User: Which surface of the target does this 92-residue minibinder cover?
The target is a bacterial HTH gntR-type domain-containing protein: MGIPKTTYKDYVIRHIYDGIMNDRYPAGEKILEQELSLELGISRAPVREALRELVGEGLLSHQAQRGHFVTLLTSSEIVDAYQTRGVIEGYAAALAAPALATNDLQQLRQLCKRMENHAARQQHRELIERGEEFHGLILAHCPNRELYHFGDRLSRKLHILFCRHWGTLYRPEEVAARHRNIVDCLQRQDPALIEQAIRDHYFETGRKIAALPTH
The starting binder is: GERRAKLQEKINFKTFVISELMRKINTKLTELGDDLADAAKNFKASGGSPEARAELKKAIRNLKDFLKEAQEYFKEIEKNLDEVEKAADQMQ

Co-folded model of the target and the binder:
């Protein structure tokens, strides 16, 4: 019921996210626990907790004996990951559709409106947060727990790529329209149509990101 | 030294907490304001239909509920500001 309390871990996570988004930490860059602790002026415990969480989310990778690195994916790895996400989430959404009540569909449409308005105002962080809510709401209604967990993991892994590149790939109104199409398909309760819409949604994004000179 | 570094840590963290609260409050007010404006427009366009009236009342209630909730967030912001000021004074 309200805004969750902010922790030192959250502070470290935001610092790293901001550094990745503004290229202070490029893909493949090594992230040093001790440097973060000194720079932020905090103990190493919340830094370790933040690094561990970001590795679990896929934003960072951990290499034994070498430390933590900003995740770096090749173009082919990006295409593969987005294709896998589209297949998994497409089927999960098809399974979730019968459990989406009228209120859930209304909430999804409201999230589309929020994304459009935030995009028009160039409120990038808020746009991404509403997009995460959109996909998360659908996935949360999937009765197959394995699909839910895999879909959630893939979403976290690819999150930073979309965050970094969405404005280059899509106009603000286009982002919203793409999500409204998914809601239209969900409302029709046709599993094949839902799967196709979700696959198209992610396959296109994956191809576009993989085609960029840098990722 | 170490005491000054811990005071600076508190200042940095507390200002981050304030900034995050302010962003979240502003975002929610923007979204709820958009909802209210849309509901009012639809109410006018429908000539005050029962459905449009219900949506307008919902938008009003949601904004009022958030305003009540936000009073606690503003108190938290003020508390953190006091702590930042106290820490800054102690660094002399």
């Amino acid at each position: 019921m309200g805004i969750p309390k902010t922790t030192y871990k959250d502070y470290v996570i935001r610092h790293i996210y901001d550094g990745i988004m503004n290229d202070r930490y490029p893909a493949g860059e090594k992230i040093l626990e001790q440097e973060l602790s000194l720079e932020l002026g905090i103990s190493r415990a919340p830094v370790r907790e933040a690094l561990r969480e970001l590795v679990g989310e896929g934003l960072l990778s951990h290499q034994a004996q070498r430390g933590h690195f900003v995740t770096l994916l090749t173009s082919s790895e990006i295409v593969d990951a987005y294709q896998t996400r589209g297949v998994i989430e497409g089927y999960a959404a098809a399974l979730a559709a019968p459990a989406l009540a009228t209120n859930d569909l209304q909430q999804l449409r409201q999230l589309c409106k929020r994304m459009e308005n935030h995009a028009a105002r160039q409120q990038h962080r808020e746009l991404i947060e509403r997009g995460e809510e959109f996909h998360g709401l659908i996935l949360a209604h999937c009765p197959n727990r394995e699909l839910y967990h895999f879909g959630d993991r893939l979403s976290r892994k690819l999150h930073i790529l979309f965050c970094r590149h969405w404005g280059t790939l899509y106009r603000p109104e286009e982002v919203a329209a793409r999500h409204r199409n998914i809601v239209d398909c969900l409302q029709r309760q046709d599993p094949a149509l839902i799967e196709q819409a979700i696959r198209d949604h992610y396959f296109e994004t994956g191809r576009k990101i993989a085609a960029l000179p840098t990722h | 030294g170490e005491r000054r570094a811990k005071l600076q840590e508190k200042i940095n963290f507390k200002t981050f907490v304030i900034s995050e609260l302010m962003r979240k409050i502003n975002t929610k007010l923007t979204e709820l304001g958009d909802d209210l404006a849309d509901a009012a427009k639809n109410f006018k366009a429908s000539g005050g239909s029962p459905e449009a009236r219900a949506e307008l009342k919902k938008a009003i209630r949601n904004l009022k509920d958030f305003l009540k909730e936000a009073q606690e967030y503003f108190k938290e912001i003020e508390k953190n500001l006091d702590e930042v000021e106290k820490a800054a004074d102690q660094m002399q």

Model: It covers the target's N-terminal stretch, a patch around Tyr8 and Tyr11, and a charged helical face from Gln110 to Arg130. The binder's first helix makes most of the contacts, while its second reaches the target's N-terminus. All structures and binding effects here, however believable, are computed rather than measured.

User: Do the binder mutations p.Phe13Arg, p.Phe16Lys and p.Asp35Pro together weaken or strengthen binding?

Model: They weaken predicted binding greatly, leaving no reliable pose. Both phenylalanines originally lie against the target's Thr6 and Tyr11, while Asp35 pairs with its Arg114. Charges replacing the rings and proline distorting the helix could each do harm. The starting design remains the current lead.

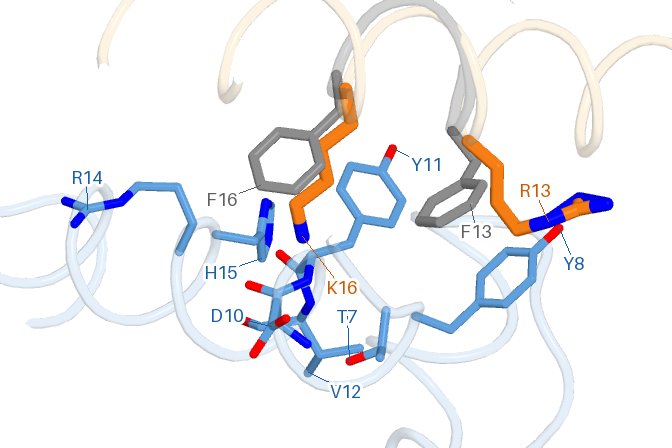
p.Phe13Arg and p.Phe16Lys, overlaid on the earlier pose near the target's Tyr8, Tyr11 and Arg14, with old side chains gray, new ones orange and target residues blue. In every panel, a dashed line is a polar contact in that particular model; the text follows the consensus of the predictions, so the two can differ.

User: Summarise the binding consequence of p.Tyr73Ser.

Model: Predicted binding is essentially unaltered, so the lead stays. On the second helix, Tyr73 rests on the target's Gly2 and Ile3 and hydrogen-bonds to the Ile3 backbone. Serine only grazes that end of the target, suggesting these contacts contribute little here.

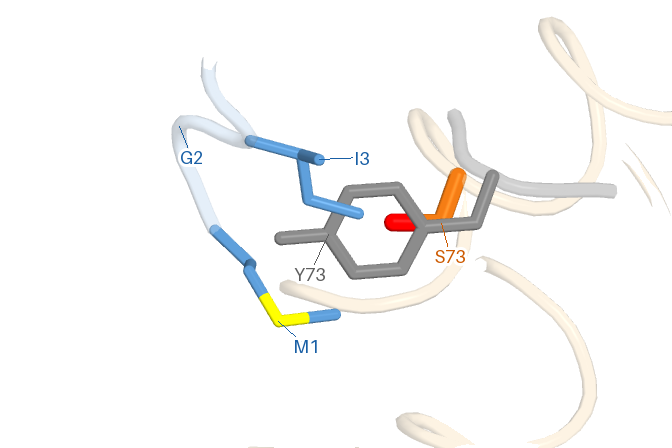
p.Tyr73Ser beside the target's Met1, Gly2 and Ile3.

User: Does p.Glu31Ala compromise binding relative to the current lead?

Model: Yes, it is predicted to, and is dropped. Glu31 forms salt bridges with the target's Arg114 and Arg130 and a hydrogen bond with its His118. Alanine merely brushes Arg114, and is probably too short and nonpolar to serve this site.

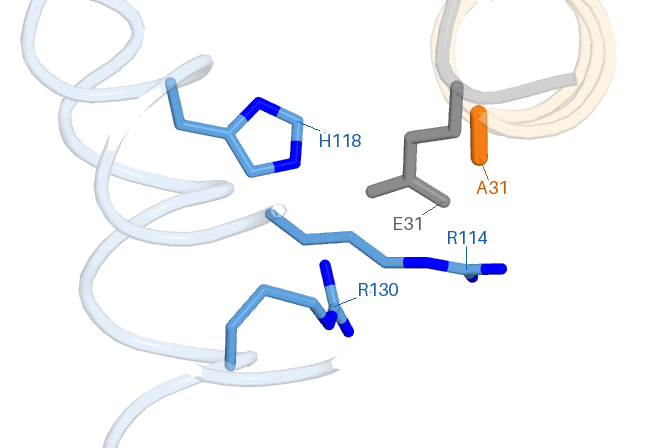
p.Glu31Ala with the target's Arg114, His118 and Arg130.

User: How does p.Arg23Tyr look for binding?

Model: Promising: predicted binding improves, and this variant becomes the current lead. Arg23 pairs with the target's Glu126 and Glu129 but sits close to its positive Arg125. Tyrosine lies against all three, hydrogen-bonding to Glu129 and the Glu126 backbone. Removing the repulsion while keeping polar contacts plausibly outweighs the lost salt bridges.

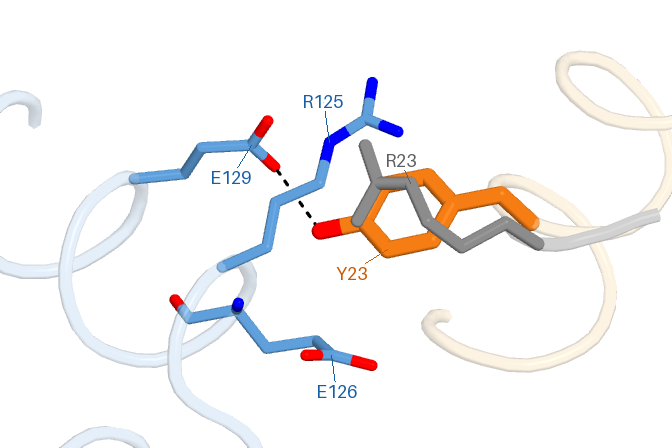
p.Arg23Tyr with the target's Arg125, Glu126 and Glu129.

User: Is p.Glu9Asp an improvement or a regression?

Model: Neither; it is predicted to perform on par, and the lead stands. Early in the first helix, Glu9 touches the target's Tyr8, Gly41 and Ile42. The shorter aspartate reaches only Gly41, so the other contacts seem dispensable.

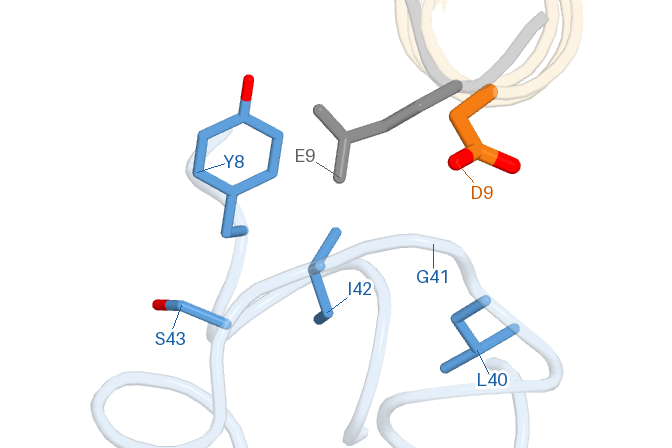
p.Glu9Asp near the target's Tyr8, Gly41 and Ile42.

User: Do p.Glu31His, p.Glu76Trp and p.Glu85Lys together weaken or strengthen binding?

Model: They strengthen it in the prediction, and all three carry forward in the new lead. His31 gives up the salt bridges but lies against the target's Arg114 and Arg130 and still hydrogen-bonds to its His118. Trp76 offers a larger nonpolar surface to the target's Ile3, and Lys85 makes no lasting contact. The binder's Phe66, Glu69 and Tyr73 also gain contacts with the target's Met1. No single mutation can be credited.

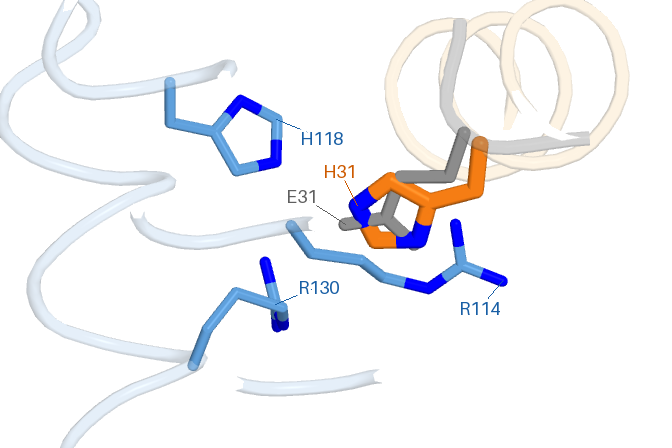
p.Glu31His with the target's Arg114, His118 and Arg130.

User: What is the binding consequence of p.Glu20Met, p.Ile25Val and p.Tyr73Phe?

Model: Sharply reduced predicted binding, with no dependable pose, so the lead is unchanged. Methionine cannot make Glu20's salt bridge to the target's Arg125, and phenylalanine lacks Tyr73's hydroxyl. Ile25 only skims the target's Met1. The lost charge is a plausible cause, though this variant cannot isolate it.

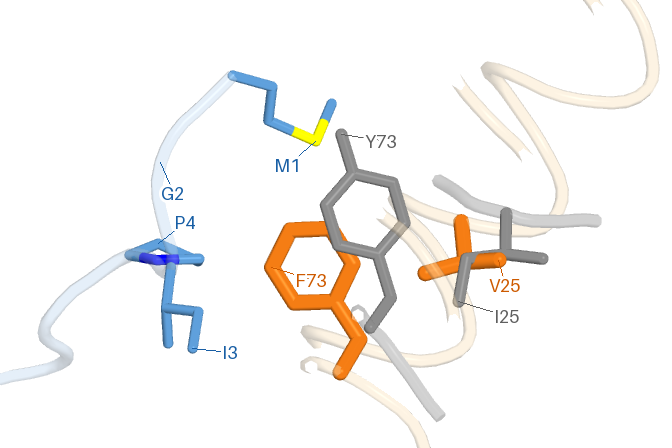
p.Tyr73Phe and p.Ile25Val near the target's Met1, Gly2, Ile3 and Pro4.

User: Do p.Tyr23Phe, p.Ile25Glu and p.Phe66Leu compromise binding?

Model: Yes, predicted binding falls, and they are discarded. Phe23 keeps the ring's packing but loses the hydrogen bonds to the target's Glu126 and Glu129. Neither Glu25 nor Leu66 holds contact with the target's Met1, and the binder's Glu69 and Tyr73 lose hydrogen bonds nearby. Either region could be responsible.

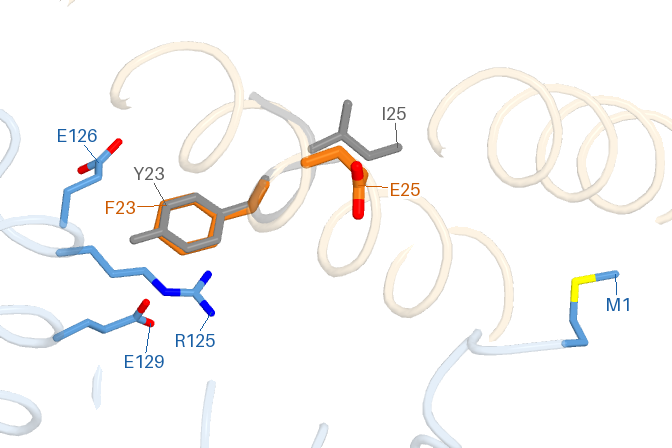
p.Tyr23Phe and p.Ile25Glu with the target's Met1, Arg125, Glu126 and Glu129.

User: How does p.Glu20Val look?

Model: Very poor; predicted binding deteriorates so far that no convincing pose remains, and the lead stays. Valine cannot pair with the target's Arg125 and is less suited to a helix. Since the methionine variant also removes this acid, the salt bridge appears central.

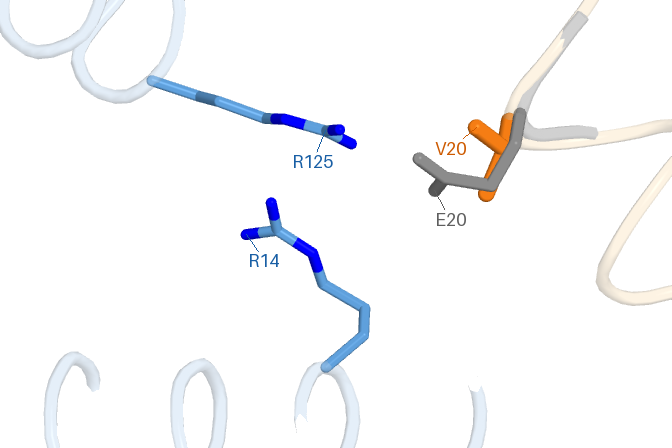
p.Glu20Val, overlaid on the earlier pose, with the target's Arg14 and Arg125.

User: Are p.Glu9Met, p.Lys24Arg and p.Asp35Glu an improvement or a regression?

Model: A large predicted regression, so none is kept. Met9 adds contact with the target's Tyr11 but loses a hydrogen bond to its Ser43 backbone. Arg24 gains contact with the target's Pro4 and a hydrogen bond to its Met1 backbone. Glu35 loses aspartate's salt bridge to the target's Arg114 and hydrogen bond to its Gln110. Charge alone may not suffice there, although the mutations' effects cannot be separated.

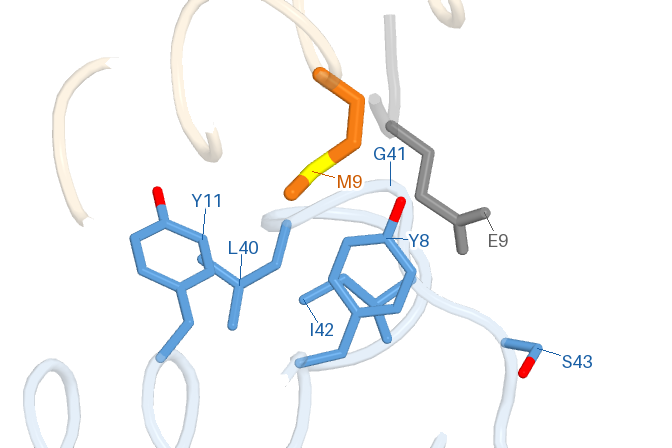
p.Glu9Met among the target's Tyr8, Tyr11, Gly41, Ile42 and Ser43.

User: Does p.Asp35Gln alone weaken or strengthen binding?

Model: It weakens modelled binding severely and is set aside. Longer and neutral, glutamine loses the bridge to the target's Arg114 and scarcely reaches its Gln110. The binder's neighbouring His31 also loses contact with the target's Arg130 and its hydrogen bond to the target's His118. Together with the glutamate variant, this suggests a need for a short acid.

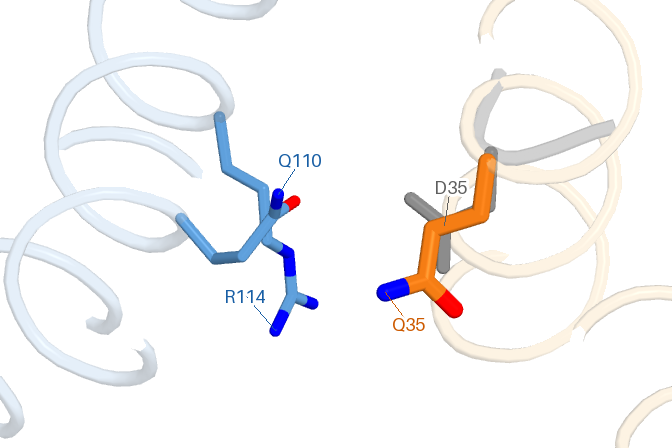
p.Asp35Gln with the target's Gln110 and Arg114.

User: Summarise the effect of p.Phe16Ile, p.Lys24Arg and p.Asp35Leu.

Model: Predicted binding is greatly reduced, without a trustworthy pose, and the lead holds. Isoleucine removes the ring lying against the target's Thr6, Asp10, Tyr11 and Arg14, while arginine keeps the charge of Lys24 beside its Met1. Leucine removes the acid at 35, which could explain the drop by itself, so the cost of changing Phe16 is uncertain.

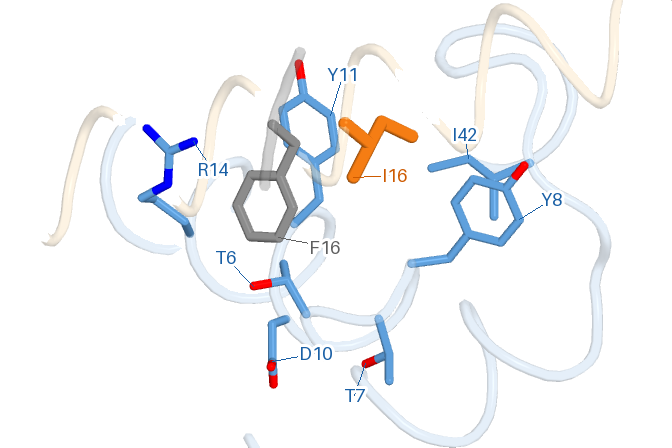
p.Phe16Ile near the target's Thr6, Asp10, Tyr11 and Arg14.

User: Do p.Glu9Lys, p.Phe13Leu and p.Tyr23Met compromise binding?

Model: Yes, heavily in the prediction, which finds no secure pose; the lead stays. Lysine reverses the charge beside the target's Gly41 loop, leucine shrinks the side chain against its Tyr8 and Tyr11, and methionine lacks the hydroxyl facing its Glu129. Any of these might contribute.

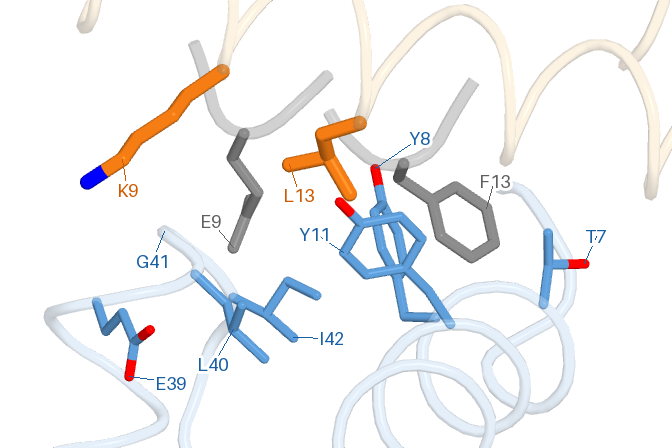
p.Phe13Leu and p.Glu9Lys near the target's Tyr8, Tyr11, Gly41 and Ile42.

User: How does p.Tyr73Phe look on its own?

Model: Unremarkable, with predicted binding about unchanged, so tyrosine stays. Phenylalanine still covers the target's Met1, Gly2 and Ile3, losing only the hydrogen bond to the Gly2 backbone. That bond seems expendable, which further implicates p.Glu20Met in the earlier combination.

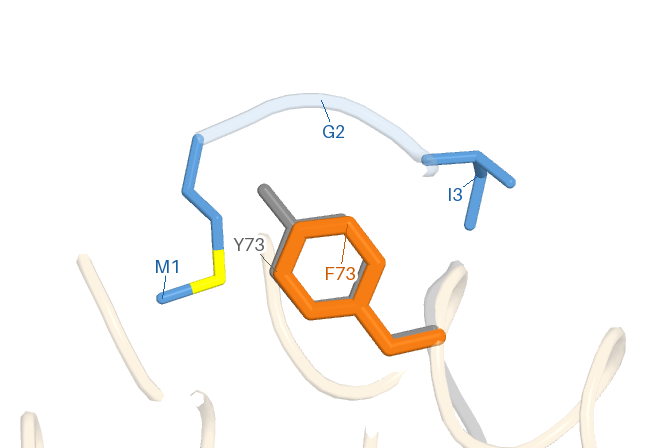
p.Tyr73Phe against the target's Met1, Gly2 and Ile3.

User: Is p.Asp34Tyr an improvement or a regression?

Model: A steep predicted regression, and it is not adopted. Asp34 hydrogen-bonds to the target's Asn117 and forms a salt bridge with its Arg121. Tyrosine touches both and hydrogen-bonds to Arg121, but a bulky neutral ring apparently cannot replace the charge pair.

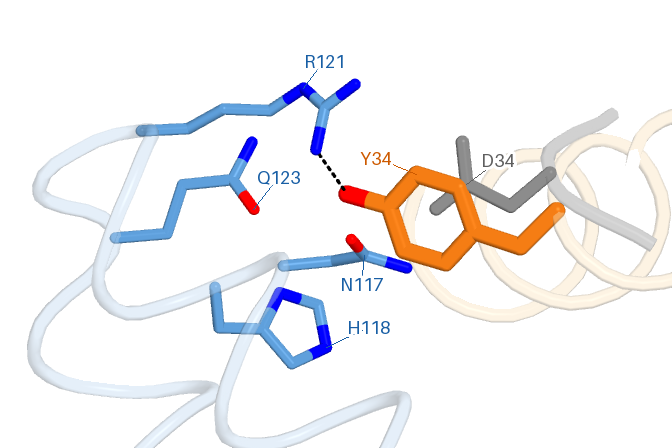
p.Asp34Tyr with the target's Asn117, His118 and Arg121.

User: Do p.Val17Ile, p.Asp35Tyr and p.Glu69Pro weaken or strengthen binding?

Model: They weaken predicted binding drastically, with no credible pose, and are dropped. Isoleucine adds bulk where Val17 meets the target's Thr6, and tyrosine removes the acid facing its Arg114. Proline removes the side chain of Glu69, which hydrogen-bonds to the target's Met1 backbone, and may kink the second helix. Their individual costs are unresolved.

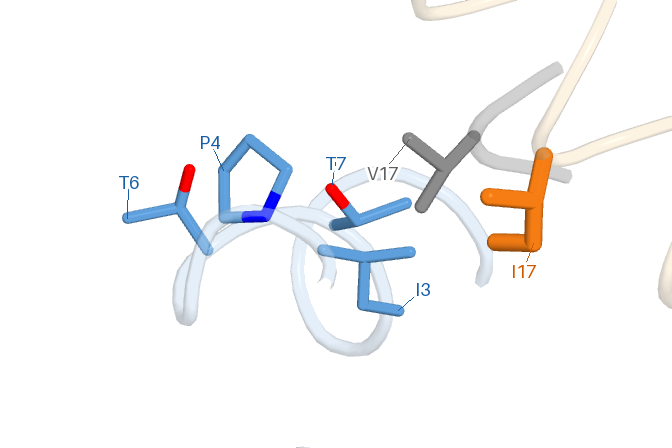
p.Val17Ile near the target's Ile3, Pro4, Thr6 and Thr7.

User: Which design is best overall?

Model: The one carrying p.Arg23Tyr, p.Glu31His, p.Glu76Trp and p.Glu85Lys. It is predicted to bind far better than the start, with a confidently modelled interface.
Its sequence is: GERRAKLQEKINFKTFVISELMYKINTKLTHLGDDLADAAKNFKASGGSPEARAELKKAIRNLKDFLKEAQEYFKWIEKNLDEVKKAADQMQ

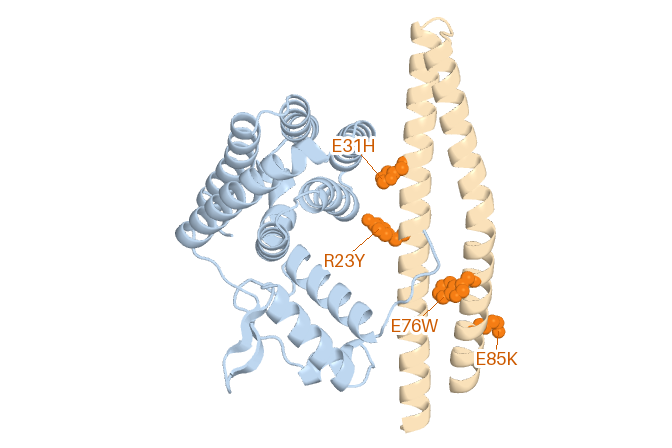
The whole final complex, with the target pale blue, the binder pale orange and side chains that differ from the start as orange spheres.

User: What does this target want from a binder?

Model: The predictions most clearly favor acids facing its arginines: the binder's Glu20 opposite the target's Arg125, Asp34 opposite Arg121, and the short Asp35 opposite Arg114 and Gln110. They favor tyrosine over arginine at binder position 23, against the target's Arg125, Glu126 and Glu129. Position 31 seems to need a polar side chain that reaches the target's His118, as glutamate and histidine do.

The binder's Phe13 and Phe16 are worth keeping against the target's Thr6 and Tyr11, though they change only in combinations. Nonpolar cover for the target's N-terminus, from the binder's Phe66 and Trp76, may help, while position 73 is tolerant and position 9 accepts a shorter acid. The predictions argue against neutralising the three key acids, lengthening Asp35, trimming position 31 to alanine and, less directly, putting proline in either helix.